# Mutating a minibinder against RuvC

The target is the crossover junction endodeoxyribonuclease RuvC from Planctomycetota.

Target sequence: MRILGIDPGTRVCGYAVIEVNGPDARAVDYGVVRAGGDSLARRLQAVHDGLRTIIDRFGPGVAALEGAFFGKNALSALKIGEGRGVALLAAAEGGLEVIEYAPAEVKKAVTGNGRAQKGQVQQMVRVLLNLPEIPQPEDAADALAIALCHFHRLPR

Starting minibinder: GIEEKSPEELYSDIISLLEEENSEWSRNTALVVRAKFGKGRYDKKELIELLRLVEELIKEIRQ

This is the structural model for those sequences.
Amino acid sequence: MRILGIDPGTRVCGYAVIEVNGPDARAVDYGVVRAGGDSLARRLQAVHDGLRTIIDRFGPGVAALEGAFFGKNALSALKIGEGRGVALLAAAEGGLEVIEYAPAEVKKAVTGNGRAQKGQVQQMVRVLLNLPEIPQPEDAADALAIALCHFHRLPR
Amino acid sequence: GIEEKSPEELYSDIISLLEEENSEWSRNTALVVRAKFGKGRYDKKELIELLRLVEELIKEIRQ
């Protein structure tokens, strides 16, 4: 079974595909979709198309997405919504169920502490997936953590 | 100290800490650690790093 983790964005979207077999999880592929272009519409198209390519290539059964954050910065919230909307669309087109997790839920699932430092999350991601080093770039590491969060929620 | 322990002892200590904590996180982590290391494929450096990380995380949970 494969889980797609998505750390949404309009310029950089983190993705991670993990393979789960019982208690075992391994990284299949992870990275970022980098969206260039001068317009938001073209950047959203690039993120969408990149995610569609990943879904078609790796065939995940479910997508895990970091949920919306209600901050006081309206511009940041809007950008989060735009990236999230594109990710939801791509997953729906691929026939994927989408499960959403709050940032604190992701941290708690990976480290036991919803207030964990980013470095602690990254270290647990490396260990749990047997990676040779902390995954880069940071958006890909975040997507791996999101996928692992869903993995820990699966029946065992 | 921790560097004097055998890989088997380090693995056992990690599992014991996670089982004593007995949270959803610690139980799930123990399952993954058993699957990864339970067949005796130990890397002592990695086990030391993991033990230190697990100890740190558990202390922070208890605060």
């Amino acid at each position: 079974m494969r889980i797609l983790g998505i750390d949404p964005g309009t310029r950089v979207c983190g993705y991670a595909v993990i393979e789960v077999n019982g208690p075992d999880a391994r990284a299949v592929d992870y990275g970022v979709v980098r969206a260039g272009g001068d317009s938001l519409a073209r950047r959203l198209q690039a993120v969408h198309d990149g995610l569609r390519t990943i879904i078609d290539r790796f065939g995940p059964g479910v997508a895990a997405l970091e949920g919306a954050f209600f901050g006081k910065n309206a511009l940041s919230a809007l950008k989060i919504g735009e990236g999230r909307g594109v990710a939801l669309l791509a997953a729906a087109e691929g026939g994927l169920e989408v499960i959403e997790y709050a940032p604190a839920e992701v941290k708690k699932a990976v480290t036991g502490n919803g207030r964990a430092q980013k470095g602690q999350v990254q270290q647990m991601v490396r260990v749990l997936l047997n990676l040779p080093e902390i995954p880069q770039p940071e958006d890909a590491a975040d997507a791996l953590a999101i996928a692992l969060c869903h993995f820990h929620r699966l029946p065992r | 100290g921790i560097e004097e322990k055998s890989p088997e002892e380090l693995y056992s200590d990690i599992i014991s800490l996670l089982e004593e904590e007995n949270s959803e996180w610690s139980r799930n982590t123990a399952l993954v650690v058993r699957a990864k290391f339970g067949k005796g494929r130990y890397d002592k450096k990695e086990l030391i790093e993991l033990l230190r990380l697990v100890e740190e995380l558990i202390k922070e949970i208890r605060q």

All structures and binding effects here are computed, and it would take experiments to confirm them.

## p.Trp25Phe

Trp25, in the binder's second helix, lies against the target's Val110, Thr111 and Gly112 and hydrogen-bonds to the Val110 backbone. With phenylalanine here, how does predicted binding compare with that of the starting design?

It is far worse, so tryptophan stays. Phenylalanine reaches the same residues, but its ring has no NH to donate. The lost hydrogen bond probably served as a polar anchor.

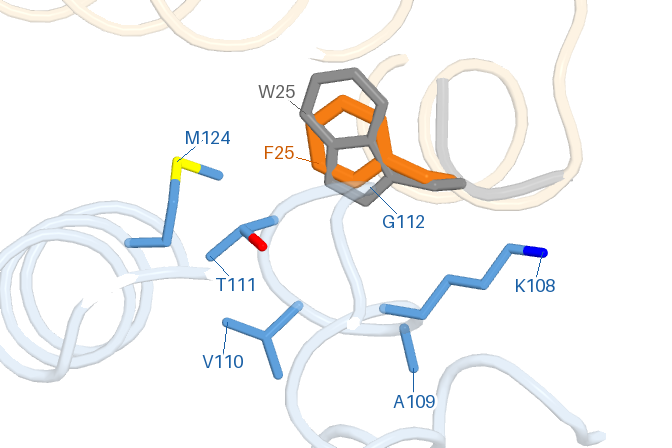
The binder's p.Trp25Phe, with the old side chain gray, the new one orange, and target residues including Val110, Thr111 and Gly112 blue. Each close-up shows one of several predicted models, with close polar atoms joined by dashes; only those that persist from model to model count as bonds in the text.

## p.Ala35Phe/p.Leu57Tyr

The binder's Ala35, in helix 2, touches target Pro23, while its Leu57, in helix 3, meets target Thr111, Gln120 and Met124. True or false: aromatic rings at both positions strengthen predicted binding?

False; modelled binding gets much weaker, and the pair is dropped. Phe35 adds contact with target Asp24, and Tyr57 hydrogen-bonds to the Gln120 backbone, but binder Leu50 and Leu53 lose target Val127 and Met124, respectively. The extra bulk may unseat helix 3, though neither mutation can be blamed alone.

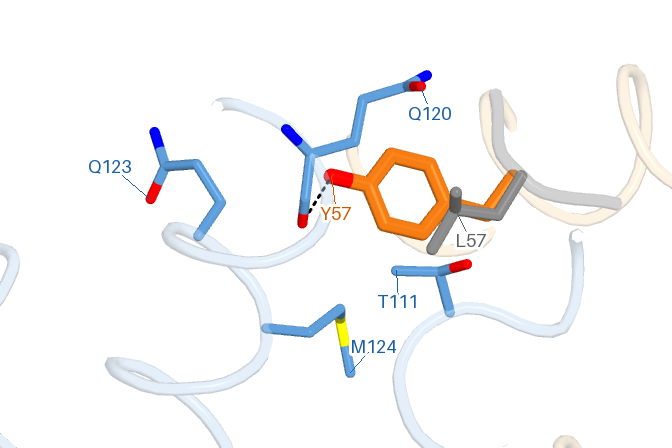
The p.Leu57Tyr site, with target Thr111, Gln120, Gln123 and Met124.

## p.Asn28Arg/p.Arg34Lys

In binder helix 2, Asn28 rests against target His152 and hydrogen-bonds to its backbone, whereas Arg34 has no lasting partner. Gain, loss or no change from arginine at 28 and lysine at 34?

No appreciable change is predicted, and neither is kept. Arg28 still touches His152 but loses the hydrogen bond, and it meets the target's similarly charged Arg156. Added contact may offset those costs.

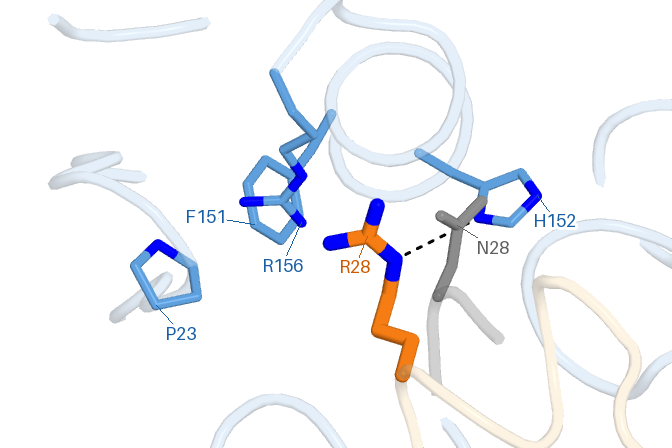
The p.Asn28Arg site, with target Pro23, Phe151, His152 and Arg156.

## p.Leu31Ser

Leu31, in binder helix 2, only grazes the target's Pro23 and Arg156. How does a mutant with a small, polar serine compare with the best design so far?

It is predicted to bind comparably, and leucine remains. Serine keeps just a faint contact with Pro23, which suggests that the larger side chain contributes little here.

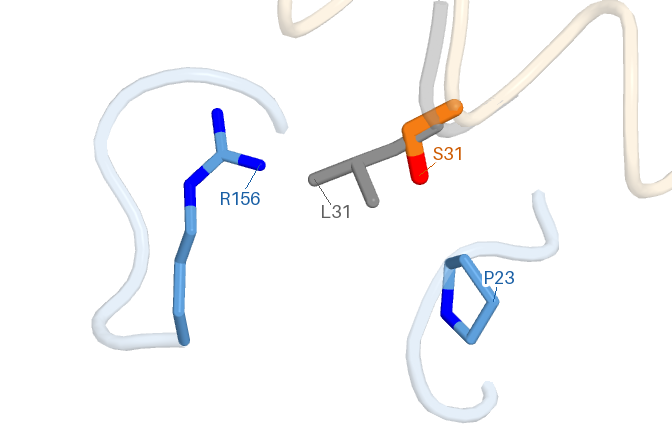
The p.Leu31Ser site beside target Pro23 and Arg156.

## p.Val32Leu

Next along the binder helix, Val32 sits against the target's hydrophobic Leu128 and Phe151. True or false: lengthening it to leucine improves computed binding?

True, predicted binding improves, and this mutant becomes the best design so far. Leucine keeps both partners and reaches target Asp24, as binder Ala35 and Lys36 now do too. Binder Asn28 gains a hydrogen bond to target Arg156, while Lys36 no longer rests against target Asn130. The extra carbon probably fills the space better and helps settle the helix.

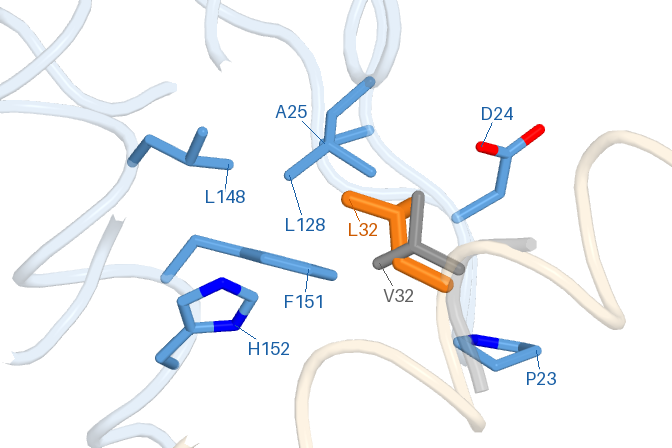
The p.Val32Leu site, with target residues including Asp24, Leu128 and Phe151.

## p.Leu31Ala

With Leu32 in place, the binder's Leu31 leans on target Arg156. Gain, loss or no change from trimming it to alanine?

Essentially no change in predicted binding, so the mutation is set aside. Alanine only brushes target Pro23 and Arg156, and binder Asn28 loses its hydrogen bond to the backbone of target His152. Neither that bond nor the leucine contact appears essential.

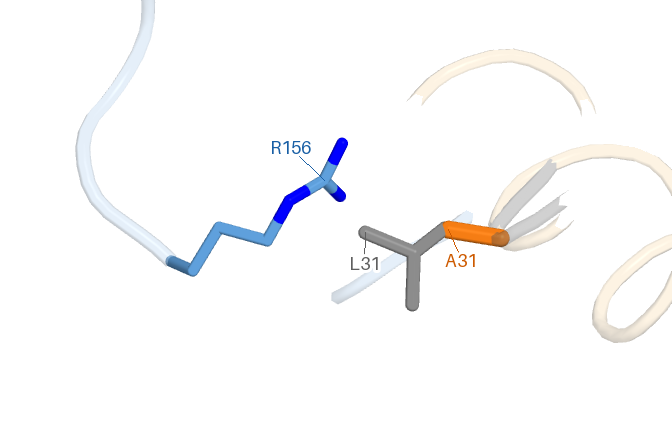
The p.Leu31Ala site beside target Arg156.

## p.Lys39Glu/p.Glu46Asp

The binder's Lys39, in helix 2, has no persistent target contact, and its Glu46, in helix 3, forms a salt bridge with target Arg126. After reversing the first charge and shortening the second side chain, how does the binder compare?

It is predicted to bind better, and both mutations join the best design so far. Asp46 keeps the salt bridge. In the binder's loop, the Arg41 backbone gains a hydrogen bond to target Asn130, and Tyr42 settles against target Val127. A better-seated loop may outweigh placing Glu39 near the target's negative Asp24, but the two mutations' effects cannot be separated.

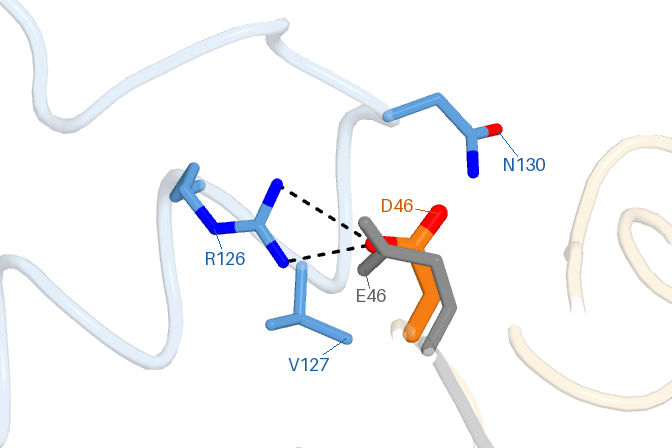
The p.Glu46Asp site, with target Arg126, Val127 and Asn130.

## p.Ile61Met

Ile61, near the end of binder helix 3, touches target Gly112. True or false: a flexible methionine strengthens predicted binding?

False; computed binding is essentially unchanged, and isoleucine stays. Methionine meets the same glycine, which has no side chain and may discriminate little between these hydrophobic shapes.

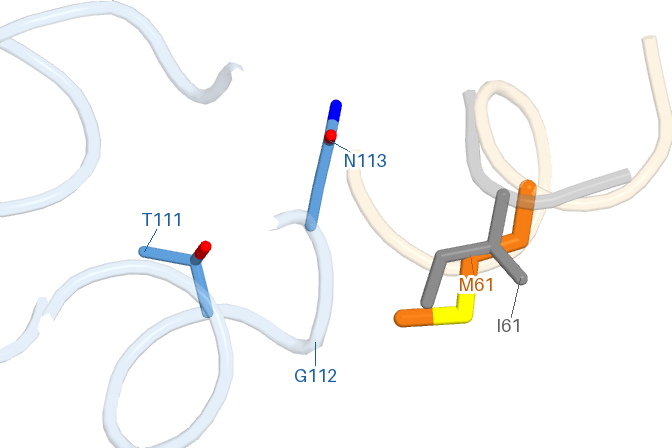
The p.Ile61Met site, with target Thr111, Gly112 and Asn113.

## p.Trp25Asp

Binder Trp25 still covers target Val110 through Gly112 and bonds to the Val110 backbone. Gain, loss or no change from a small, charged aspartate?

The prediction is no real change, and tryptophan is retained. Aspartate trades the old contacts for salt bridges to target Lys108 and Arg153. Binder Glu56 also gains a hydrogen bond to target Gln120, and binder Ile61 reaches target Asn113. One polar anchor seems to replace another, something phenylalanine cannot offer.

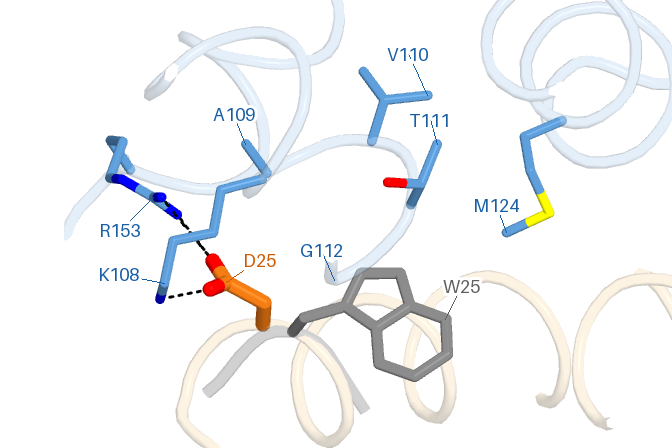
The p.Trp25Asp site, with target residues including Lys108, Val110 and Arg153.

## p.Glu49Arg/p.Leu53Ala

In binder helix 3, Glu49 forms a salt bridge with target Arg126 and touches Val127, while the binder's Leu53 lies against target Gln123 and Met124. With arginine and alanine in their places, how does the mutant compare with the best design so far?

It is expected to bind worse and is discarded. Arg49 touches both old partners but puts positive charge beside Arg126, and Ala53 scarcely reaches its neighbours. The binder's loop also loses hydrogen bonds to target Val127 and Asn130. Repulsion and lost packing could both contribute.

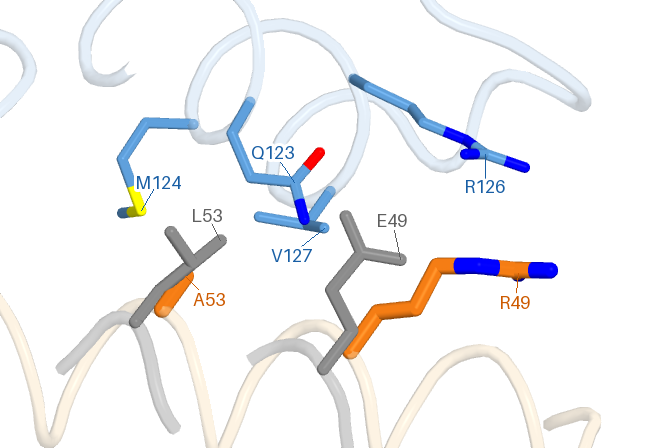
The p.Glu49Arg/p.Leu53Ala sites, with target Gln123, Met124, Arg126 and Val127.

## p.Leu53Ser

Now binder Leu53, the partner of target Gln123 and Met124, changes alone. True or false: serine strengthens modelled binding?

False; predicted binding gets weaker, so leucine stays. Like alanine, serine hardly touches either residue, and binder Arg41 again loses its bond to target Asn130. Shrinking position 53 is thus costly even with binder Glu49 intact, probably because this surface needs hydrophobic cover.

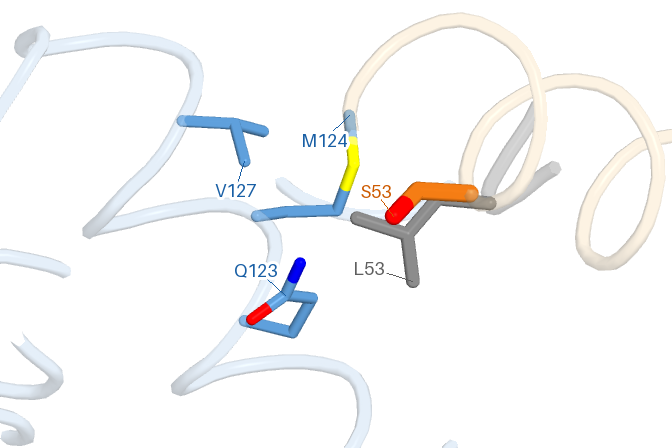
The p.Leu53Ser site, with target Gln123, Met124 and Val127.

## p.Leu57Asp

One helical turn along, binder Leu57 nestles among target Thr111, Gln120 and Met124. Gain, loss or no change from aspartate?

A predicted loss, and the mutation is dropped. Of those contacts only Thr111 remains, and the binder's loop loses hydrogen bonds to target Val127 and Asn130. A short carboxylate is costly to remove from water and probably makes a poor neighbour for methionine.

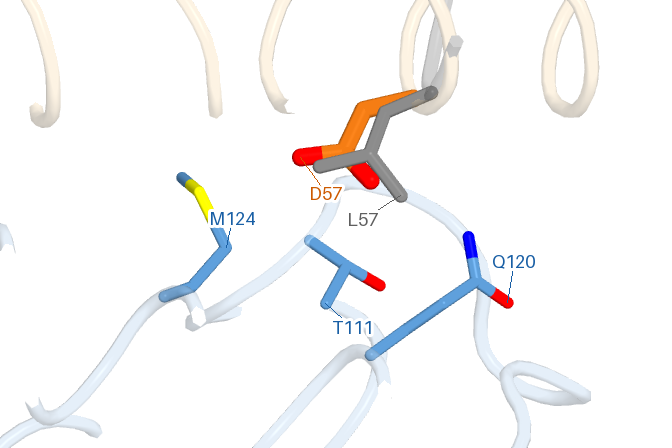
The p.Leu57Asp site, with target Thr111, Gln120 and Met124.

## p.Leu32Tyr

Binder Leu32 contacts target Asp24, Leu128 and Phe151. Following a further enlargement to tyrosine, how does the binder compare with the best design so far?

It is predicted to bind worse, and leucine is kept. Tyrosine adds contacts with target Ala25 and His152, plus hydrogen bonds to the Ala25 and Leu128 backbones. Yet binder Arg41 and Tyr42 lose their hydrogen bonds to the target. The ring may be too large to fit without shifting the rest of the interface.

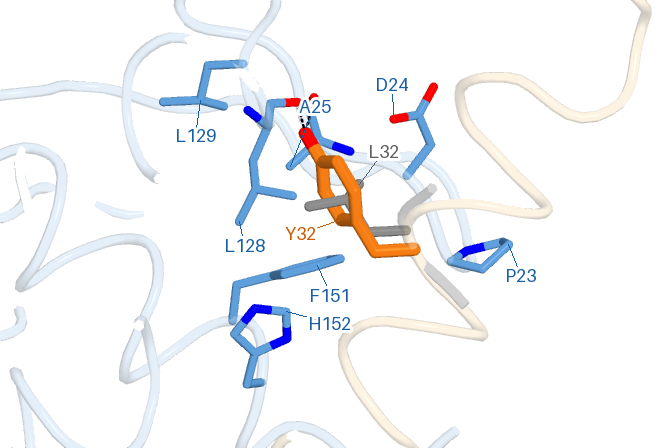
The p.Leu32Tyr site, with target residues including Ala25, Leu128, Phe151 and His152.

## p.Leu31Arg/p.Asp43Ser

The binder's Leu31 now just skims target Pro23 and Arg156, and its loop residue Asp43 has no stable target partner. True or false: arginine at 31 and serine at 43 strengthen predicted binding?

False; modelled binding stays about the same, and neither is carried forward. Arg31 rests on Pro23 but brings like charge near Arg156, while Ser43 remains unengaged. Both positions appear peripheral.

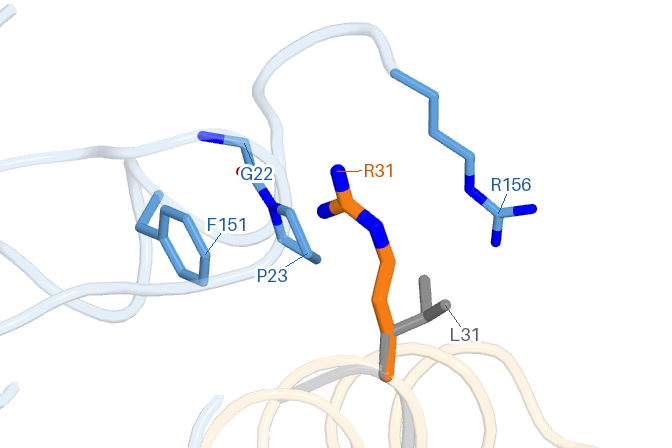
The p.Leu31Arg site, with target Gly22, Pro23, Phe151 and Arg156.

## p.Trp25Leu/p.Ala35Met

Binder Trp25 lies along target Val110 through Gly112, bonded to the backbone, and binder Ala35 fits against target Pro23 and Asp24. Gain, loss or no change from leucine at 25 and methionine at 35?

A large predicted loss, and the pair is rejected. The binder cannot be placed reliably on the target, so there are no contacts to explain the result. Leucine offers no polar anchor and methionine may crowd its site, but both ideas are conjecture.

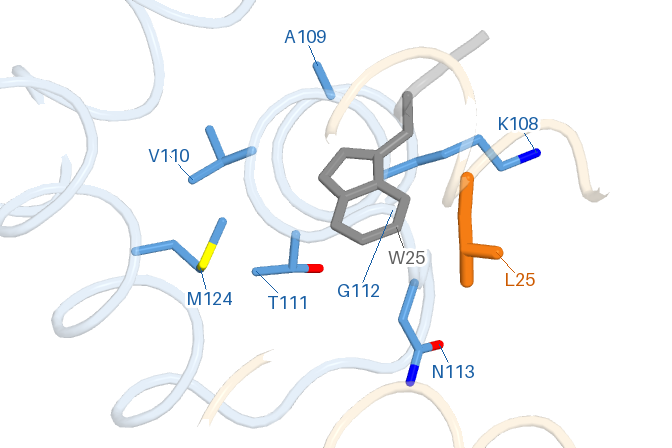
The p.Trp25Leu site, with target residues including Val110, Thr111 and Gly112.

## p.Glu39Gln/p.Leu50Ile

Binder Glu39 sits near the like-charged target Asp24, and Leu50, in binder helix 3, touches target Val127. With neutral glutamine and isoleucine in their places, how does the mutant compare?

It is computed to bind worse and is not adopted. Gln39 has no regular partner, and Ile50 still meets Val127. However, binder Lys36 loses its packing against Asp24, and the loop's hydrogen bonds to target Val127 and Asn130 disappear. Either mutation might disturb the loop's seating enough to outweigh any relief from repulsion.

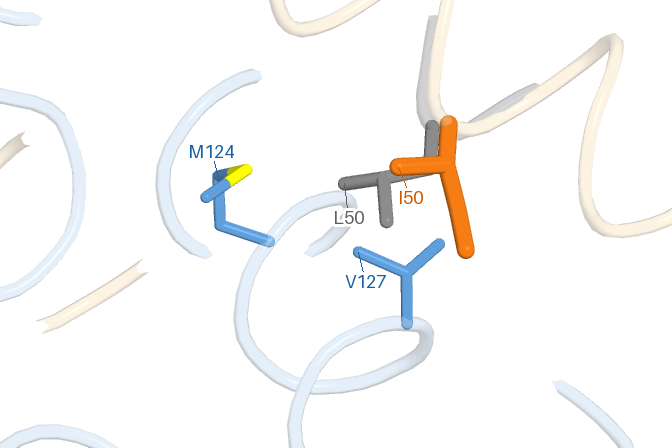
The p.Leu50Ile site beside target Met124 and Val127.

## What the target wants from a binder

The best design overall carries p.Val32Leu/p.Lys39Glu/p.Glu46Asp. It is predicted to bind far better than the starting design, and its interface is modelled with confidence.

Final sequence: GIEEKSPEELYSDIISLLEEENSEWSRNTALLVRAKFGEGRYDKKDLIELLRLVEELIKEIRQ

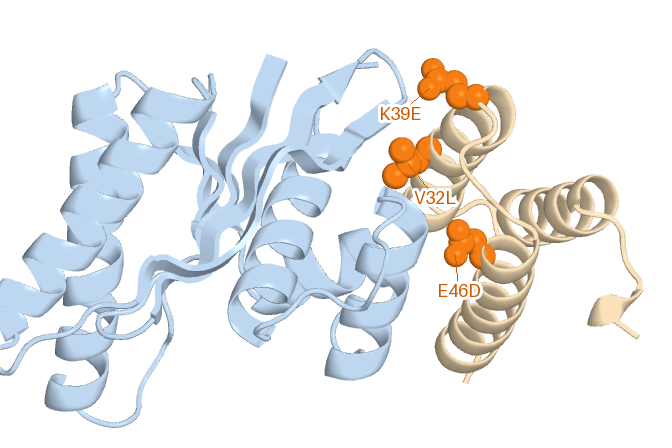
The whole final complex, with the target pale blue, the binder pale orange and the side chains of p.Val32Leu/p.Lys39Glu/p.Glu46Asp as orange spheres.

On binder helix 2, the predictions favor a medium-sized hydrophobic residue at 32, where leucine suits target Leu128 and Phe151 better than valine or tyrosine does. Position 25 seems to need a polar anchor, either tryptophan's hydrogen bond or aspartate's salt bridges. Alanine is the cautious choice at 35, although larger residues there appear only alongside other mutations.

On binder helix 3, they favor leucines at 53 and 57 against target Met124, with leucine retained at 50 and acidic residues at 46 and 49 facing target Arg126. Binder Glu39 and Asp46 are supported as a pair, while positions 31 and 61 tolerate the replacements tried.

The predictions argue against purely nonpolar replacements at binder position 25, small residues at 53, aspartate at 57 and, less certainly, positive charge at 49. They also favor keeping the binder's loop against target Val127 and Asn130, since several losing mutants give up those hydrogen bonds, even when they gain contacts elsewhere.